The starting design is a nanobody that sits across a strand and a neighbouring helix of its target, a flavodoxin family protein from Pseudomonadota.

Target sequence: MANPLHPGPTKTLLIVYHSMTGGTRQMAEAAAHGAAAEPAIRVRLLPAPAAQATDLLDADGYLFGTPENLAAMAGLMKDFFDRTYYPALDQINGRPYATLICAGSDGHNAARQVERIATGWRLKAVADPLIVCTHAQTLETILAPKVIGKD

Starting nanobody: EVQLVESGGGLVQAGDSLRLSCTASGRFFSLLALAWFRQAPGKEREFVSVINRLNGRTDYADSVRGRFSISADSAKNTVYLQMNSLKPEDTAVYYCAVSYTWSPPGPGKPSEYDHWGQGTQVTVSS

Predicted starting complex, target first:
């Protein structure tokens, strides 16, 4: 129930991520921390196995986070896309998204894979993929002081 | 999945203090809101307090503000409710609840919470 004295949040940001060693989790948490400071933004932070198509339908914008493993997105992140692609197809056109990649040296292949799927959903990229080294100190320096949400 | 176990309830006298604990098993680190609700007999479940796991921001129902304090210990996957200056009207089953969602200034409705504990009884006699 919206508070009449404070118009409720006008947009929902969904952050879906998978993390093997914690780097992507730290990036996703930093984005959630920054977005939670915005009074107009409702933030939902889900690991990929827990995220469902209804979460996509209910949100207004997306952050997709994955490590690059073996030159590709993590398998459990791909599983999220496999499970949700067709149930959400044609229902989320034009919604904004951005990508978070945890990679040691590259990350562009994983980012490209997410981009292809997001293009199939006809989502609108609102920033270049954020590809970051896996050192925790570097992630905190880059992400914690800034909001990554795009709504 | 996330399972929540509350403890610390009991029978106390008006003016006493009581500390509730809620321990989460499972994927605690994805949760953004950790909260307590309570339900008196014949009434709907009502919001008591919430804490943001990432930034520590808290909020309280007006009826408990200044008397209750919520905190969290991420190392133990535990959220606490310190209840001071208890009144008979605080008598209820207290539920721990957690959400993957943060709705500013803090999710206040039961429908915004993803997982719930089974509850612990707090009874305050006059």
């Amino acid at each position: 129930m919206a508070n009449p004295l404070h118009p409720g949040p006008t947009k929902t940001l969904l952050i879906v991520y998978h993390s093997m060693t914690g780097g992507t989790r730290q990036m996703a948490e930093a984005a959630a921390h920054g977005a939670a400071a915005e009074p107009a933004i409702r933030v939902r932070l889900l690991p990929a196995p827990a995220a469902q198509a209804t979460d996509l339908l209910d949100a207004d914008g997306y952050l997709f986070g994955t490590p690059e493993n073996l030159a590709a997105m993590a398998g459990l992140m791909k599983d999220f896309f496999d499970r949700t692609y067709y149930p959400a197809l044609d229902q989320i056109n034009g919604r904004p998204y951005a990508t978070l990649i945890c990679a040691g040296s590259d990350g562009h292949n994983a980012a490209r894979q997410v981009e292809r799927i997001a293009t199939g959903w006809r989502l609108k990229a609102v920033a270049d993929p954020l590809i970051v080294c896996t050192h925790a100190q570097t992630l905190e320096t880059i992400l914690a002081p800034k909001v990554i949400g795009k709504d | 999945e996330v399972q929540l176990v509350e403890s610390g309830g009991g029978l106390v006298q008006a003016g006493d203090s009581l500390r509730l604990s809620c321990t989460a098993s499972g994927r605690f680190f994805s949760l953004l809101a950790l909260a307590w609700f309570r339900q008196a007999p014949g009434k709907e479940r009502e919001f008591v307090s919430v804490i943001n796991r990432l930034n520590g921001r808290t909020d309280y129902a007006d009826s408990v503000r200044g008397r209750f304090s919520i905190s969290a210990d991420s190392a133990k996957n535990t959220v606490y409710l310190q209840m001071n200056s208890l009144k008979p009207e605080d008598t209820a089953v207290y539920y721990c609840a957690v959400s993957y969602t943060w709705s500013p200034p803090g999710p206040g409705k039961p429908s915004e919470y993803d997982h719930w504990g089974q509850g612990t009884q707090v009874t305050v006699s006059s």

All structures and outcomes here come from computational prediction, and none from an assay. Residues are numbered sequentially along each chain, not by an antibody scheme.

The binder's CDR3 runs along the target strand, with Y100 and W102 making backbone hydrogen bonds to target L45 and V43, and D114 forming a salt bridge with target R44. In CDR2, R53, L54 and N55 meet the target helix carrying E29, A32 and H33. In CDR1, S30 hydrogen-bonds to target Y17, and L32 rests on target V43 and L45.

The first variant is T101→D, in CDR3, where the threonine lies against target R42 and hydrogen-bonds to R44. Relative to the starting design, the predicted interaction is far weaker. The complex cannot be modelled reliably, so the mutation is dropped. An acid looks well suited to these arginines, but a short carboxylate close to the paired backbones may lose its water without reaching a good salt-bridge geometry.

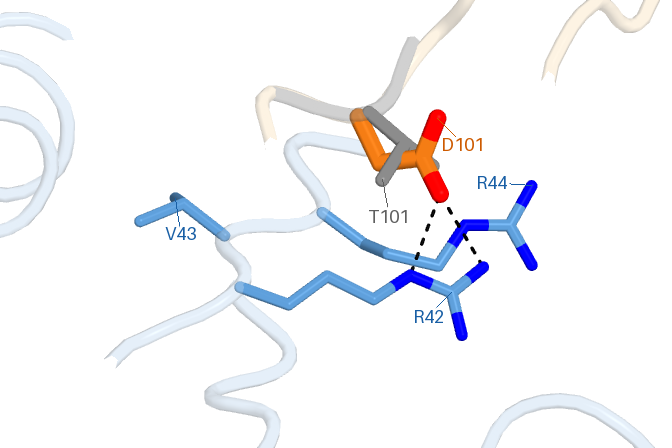
T101→D beside target R42, V43 and R44, with the old side chain gray, the new one orange and target residues blue. The close-ups each come from a single predicted structure, whose polar contacts are dashed; the description keeps to bonds found in a majority of the models.

The next variant combines F29→L, T101→S and P105→F. Binder F29 only grazes target Y17 and R25, T101 meets R42 and R44, and P105 has no lasting contact. If these mutations are introduced, binding is predicted to improve, and the variant becomes the running best. S101 hydrogen-bonds to both arginines, F105 reaches target P7 and A40, and L29 stays clear. Binder E112 also gains a salt bridge with R42. A smaller hydroxyl side chain may fit the arginines better, though the credit cannot be divided.

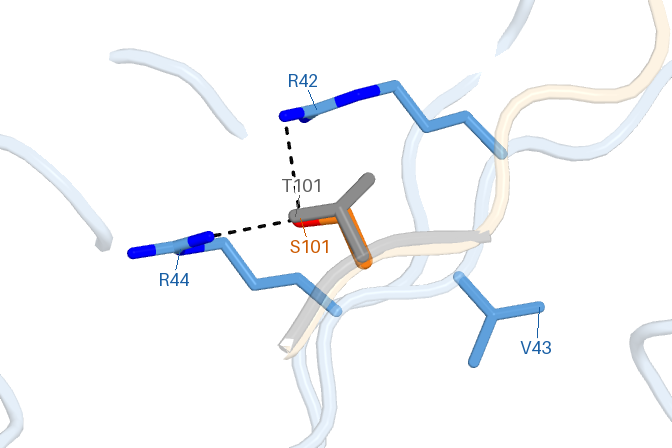
T101→S with target R42, V43 and R44.

F28→Y and L31→F in CDR1 come together with P104→I in CDR3. F28 lies on target P47 and P49, L31 makes no stable contact, and P104 touches target T10 and the stretch from P39 to R42. Under these mutations, predicted binding is better, and all three are carried forward. Y28 keeps the proline contacts, F31 stays off the target, and I104 touches only P39. Binder S30 switches its hydrogen bond from target Y17 to R25. The contacts do not explain the gain.

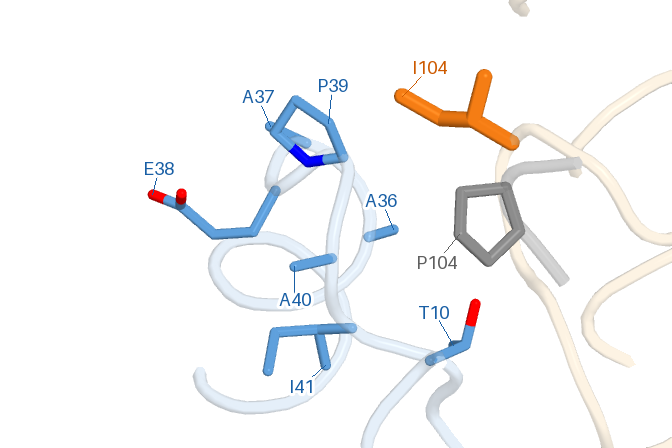
P104→I with target T10 and A36 through I41.

Another variant carries N55→T, W102→D and D114→Q. N55 rests on target H33, W102 covers A36 while pairing with the V43 backbone, and D114 bridges to R44. Relative to the running best, the modelled interaction is much weaker. The binder shifts, T55 only brushes the helix, and Q114 loses the salt bridge. D102 keeps the backbone bond but leaves A36 uncovered, which suggests that backbone pairing needs support from side chains.

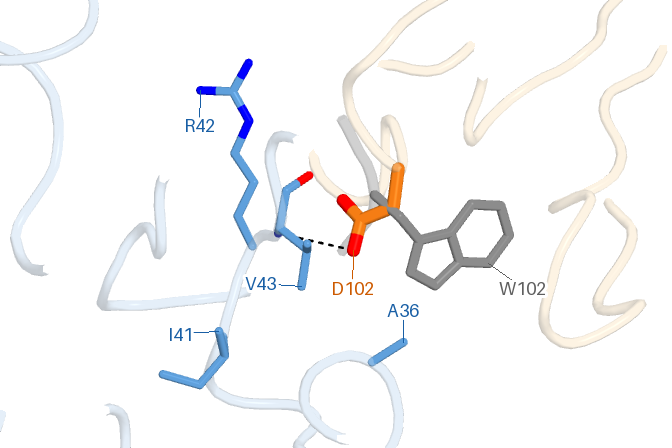
W102→D with target A36, I41, R42 and V43.

Y100→W, S101→D and S103→D all fall along the target strand. Y100 pairs with target L45 and leans on L46, S101 bonds to R42 and R44, and S103 touches R42. With these introduced, binding is expected to weaken sharply. No dependable pose emerges. Aspartate at 101 may be enough to account for this, so little is learned about the other two mutations.

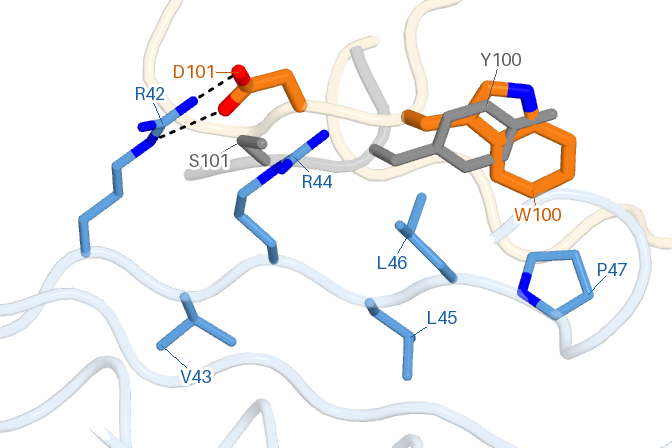
Y100→W and S101→D with target R42 through P47.

S30→D, L32→V and I104→R alter a hydrogen bond to target R25, a nonpolar contact with V43 and L45, and a contact with P39, respectively. Under this combination, computed binding is worse. D30 forms a salt bridge with R25 but also sits near target E29, whose like charge may cancel the benefit. The shorter V32 no longer reaches V43, while R104 still lies on P39.

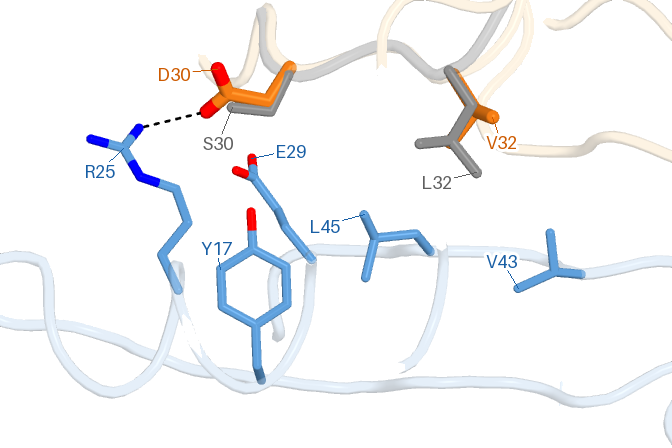
S30→D and L32→V with target Y17, R25, E29, V43 and L45.

Next come S30→V, Y100→G and F105→H. S30 bonds to target R25, Y100 engages L45 and L46, and F105 lightly touches P7 and P39. Relative to the running best, they make the predicted interaction far weaker. V30 trades the hydrogen bond for packing on target Y17, L45 and P47, and H105 only skims P4 and H6. G100 keeps the backbone bond, but losing the ring on L46 and loosening the loop are plausible costs.

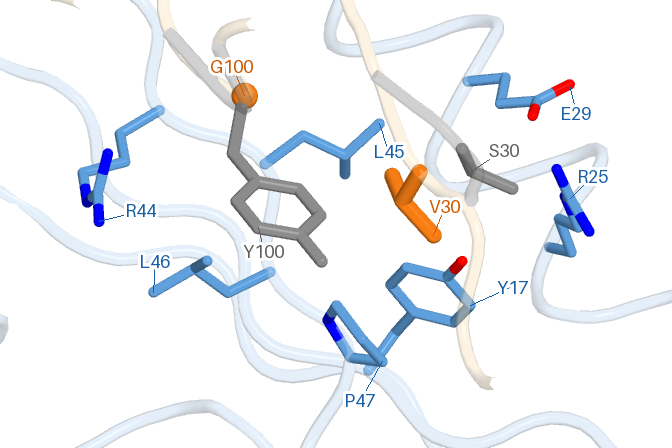
Y100→G and S30→V with target Y17, R25, E29 and R44 through P47.

N55→L changes only the CDR2 asparagine that lies against target H33. If it is introduced, binding is predicted to weaken greatly. The leucine still touches H33, so the contacts offer no explanation. Asparagine often stabilizes tight turns, and it may be shaping CDR2 here.

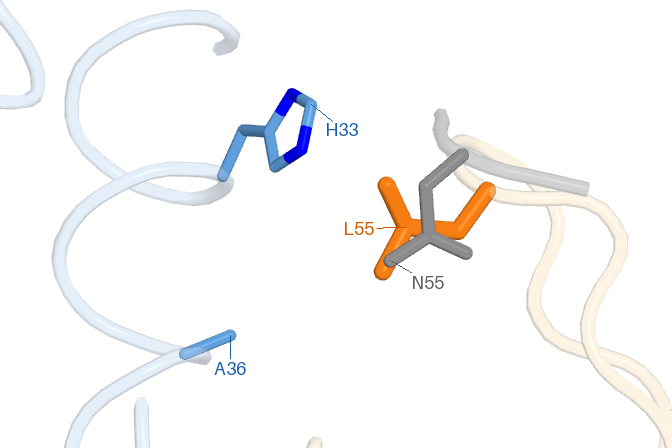
N55→L with target H33 and A36.

Y28→F, L32→T and S101→G are tried together. Y28 sits on target P47 and P49, L32 on V43 and L45, and S101 against R42 and R44. Under these mutations, predicted binding is much worse. The binder finds no convincing placement. Earlier designs dock with F28, so suspicion falls on the polar threonine in a nonpolar patch and the missing hydroxyl at 101.

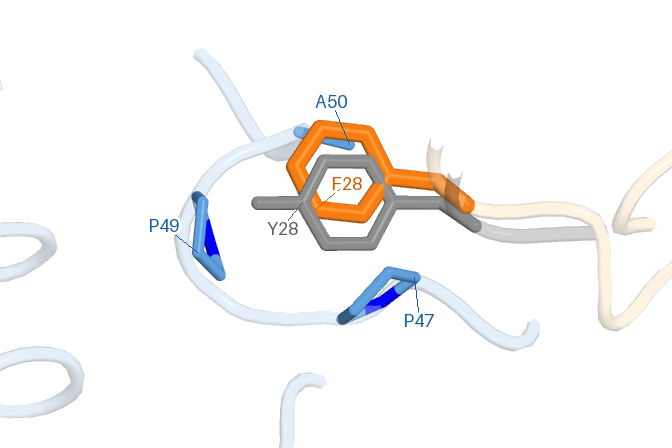
Y28→F with target P47, P49 and A50.

S101→D, on its own, replaces the serine that hydrogen-bonds to target R42 and R44. Relative to the running best, the computed interaction is far weaker. Again there is no reliable pose. Aspartate alone has now had this effect in two backgrounds, suggesting that fit matters more here than opposite charge.

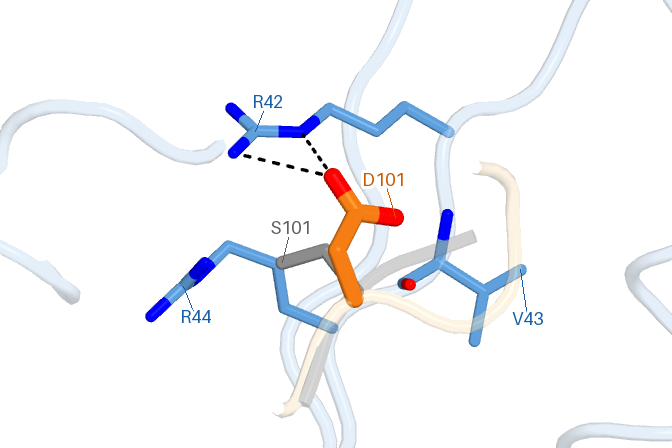
S101→D with target R42, V43 and R44.

L54→N changes the CDR2 leucine that nestles against target E29, A32 and H33. With this mutation, binding is expected to weaken considerably. The asparagine holds no contact, and CDR3 suffers too, as S101 stops packing on target R44 and W102 on A36. The leucine probably serves as a nonpolar anchor on the helix that steadies the wider interface.

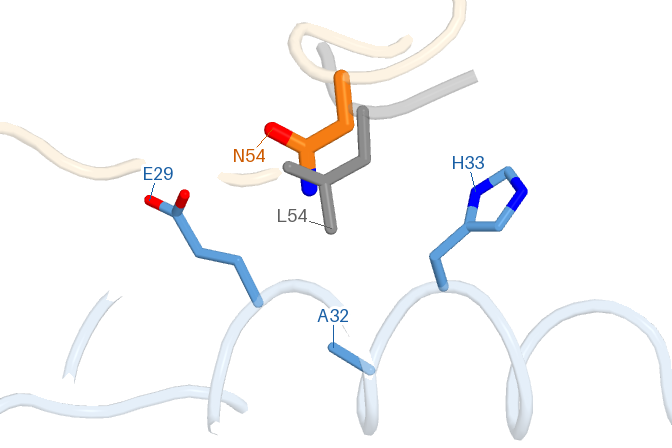
L54→N with target E29, A32 and H33.

L54→G, Y100→F and D114→S affect that same helix contact, the tyrosine on target L45 and L46, and the salt bridge to R44. Under this set, predicted binding is far worse. The complex has no trustworthy arrangement. Removing the leucine is a likely cause, given the asparagine result, though the other mutations may contribute.

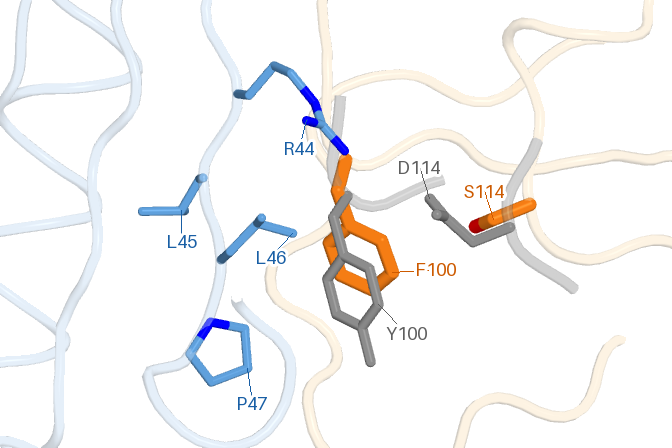
Y100→F and D114→S with target R44, L45, L46 and P47.

P107→M changes a CDR3 proline that has no persistent contact with the target. Relative to the running best, it makes the predicted interaction stronger, and it is carried forward. The methionine also stays off the target, but binder I104 now reaches target A37. The effect is probably indirect, with the loss of proline letting the loop settle closer to the helix end.

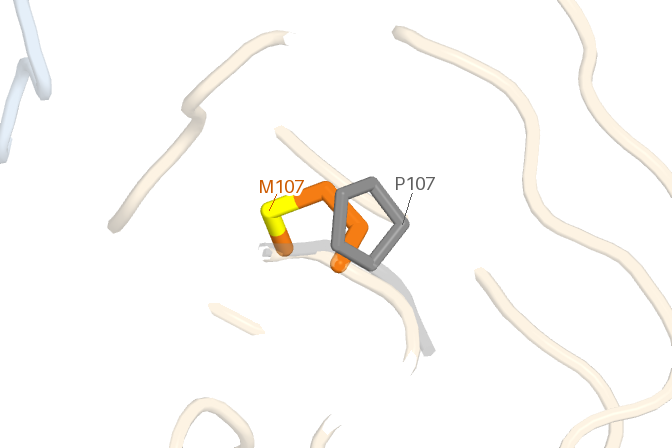
P107→M, with no target residue close enough to be drawn.

F105→M replaces the CDR3 ring that now rests on target P7. If it is introduced, binding is predicted to stay about the same, and the running best keeps F105. The methionine makes no lasting contact, so this peripheral touch on P7 appears to be worth little.

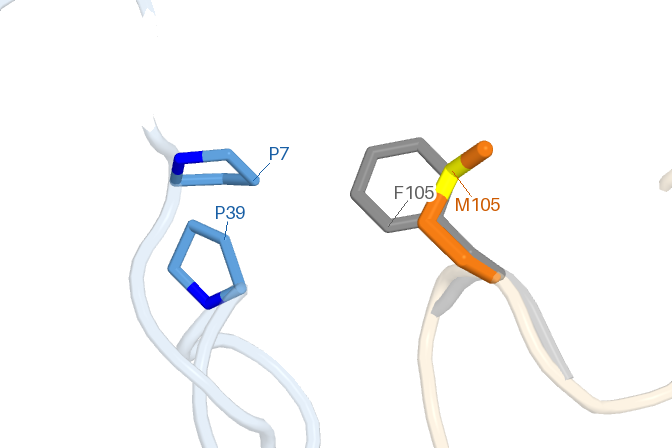
F105→M with target P7 and P39.

S101→E, I104→L and E112→Q change the serine at target R42 and R44, the isoleucine on A37 and P39, and the glutamate bridging to R42. Under these mutations, modelled binding is much worse. E101 forms salt bridges with both arginines and L104 keeps its contacts, but Q112 lets go of R42 and binder Y100 comes off R44. The new bridges apparently fail to repay those losses or the crowding at 101.

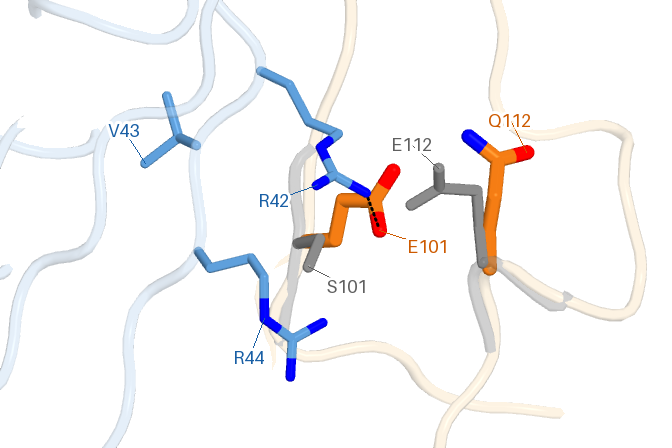
S101→E and E112→Q with target R42, V43 and R44.

Another variant combines S30→Y, L32→W and S103→D. S30 bonds to target R25, L32 lies on V43 and L45, and S103 touches R42. Relative to the running best, the predicted interaction is far weaker. Y30 meets target R25 and P47, W32 meets target A32 and L45, and D103 moves to P9. The binder is displaced, with L54 and N55 losing target H33, so the bulky rings probably lever CDR2 off the helix.

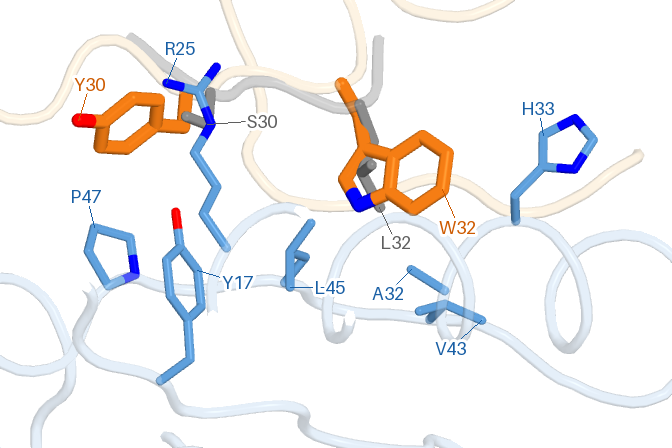
L32→W and S30→Y with target Y17, R25, A32, H33, V43, L45 and P47.

Y100→F, S101→Q and D114→E all border target R44, which Y100 leans on, S101 hydrogen-bonds to and D114 bridges. If they are introduced, binding is expected to weaken markedly. E114 keeps the salt bridge, but F100 loses R44, Q101 loses R42, and binder I104 leaves target A37. Each mutation preserves much of the chemistry, so side-chain length and the tyrosine hydroxyl may matter, though none is tested alone.

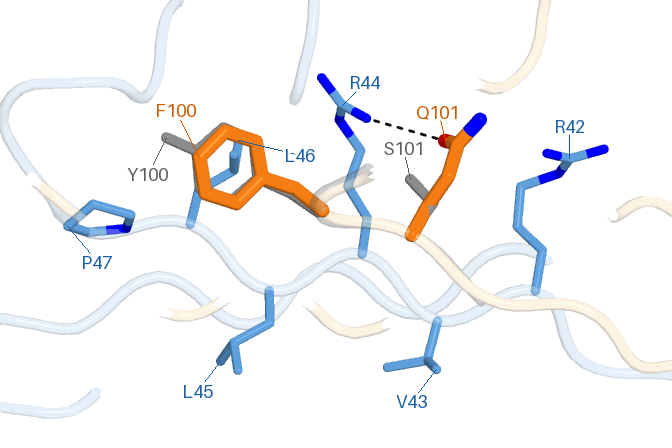
Y100→F and S101→Q with target R42 through P47.

Y28→W, I104→F and D114→R replace the tyrosine on target P47, P49 and A50, the isoleucine on A37 and P39, and the aspartate paired with R44. Under these mutations, predicted binding is far worse. W28 loses A50, while F104 adds target E38. R114 puts a positive charge beside R44, and binder Y100 and S101 lose contacts with the target arginines, making repulsion the likeliest cause.

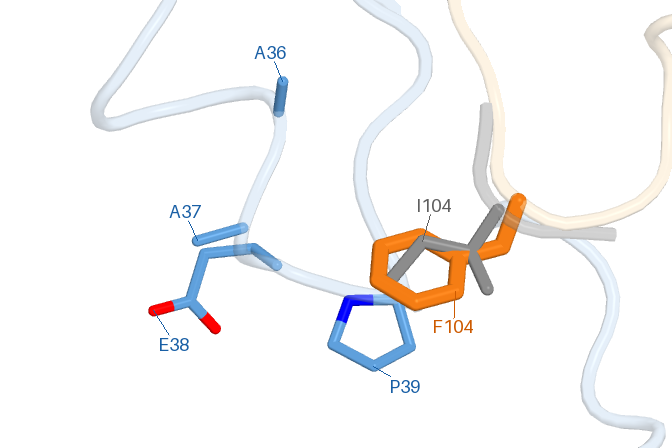
I104→F with target A36, A37, E38 and P39.

The best design overall carries F28→Y, F29→L, L31→F, T101→S, P104→I, P105→F and P107→M. It has a confidently modelled interface and is predicted to bind far better than the start.

Final nanobody: EVQLVESGGGLVQAGDSLRLSCTASGRYLSFLALAWFRQAPGKEREFVSVINRLNGRTDYADSVRGRFSISADSAKNTVYLQMNSLKPEDTAVYYCAVSYSWSIFGMGKPSEYDHWGQGTQVTVSS

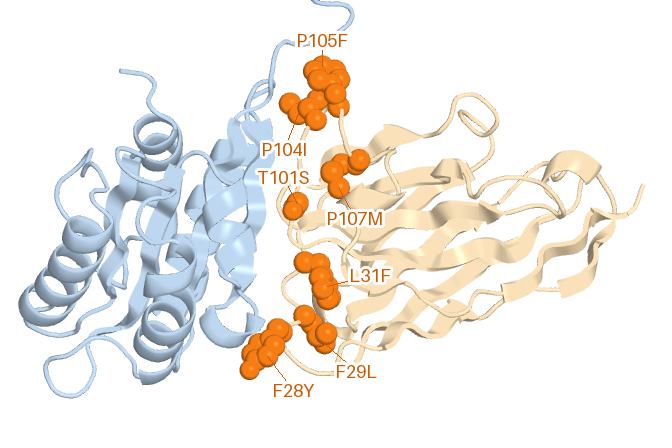
The whole final complex, with the target pale blue, the binder pale orange and side chains that differ from the start as orange spheres.

Against this target, the predictions favor a CDR3 paired with the backbone of V43 and L45, with tyrosine at binder position 100 and tryptophan at 102 covering nearby side chains. Target R42 and R44 are best met by a small hydroxyl residue at 101, with the acids farther along at 112 and 114. On the helix, the predictions favor leucine at 54 and asparagine at 55. In CDR1, they favor an aromatic ring at 28, serine at 30 and leucine at 32. Position 105 tolerates methionine, and replacing proline at 107 helps without any direct contact.

The clearest things to avoid, each tested alone, are aspartate at 101, asparagine at 54 and leucine at 55. Evidence from combined mutations also argues against bulky rings at 30 and 32, shrinking 32, stripping the rings from 100 or 102, and placing a positive charge beside target R44.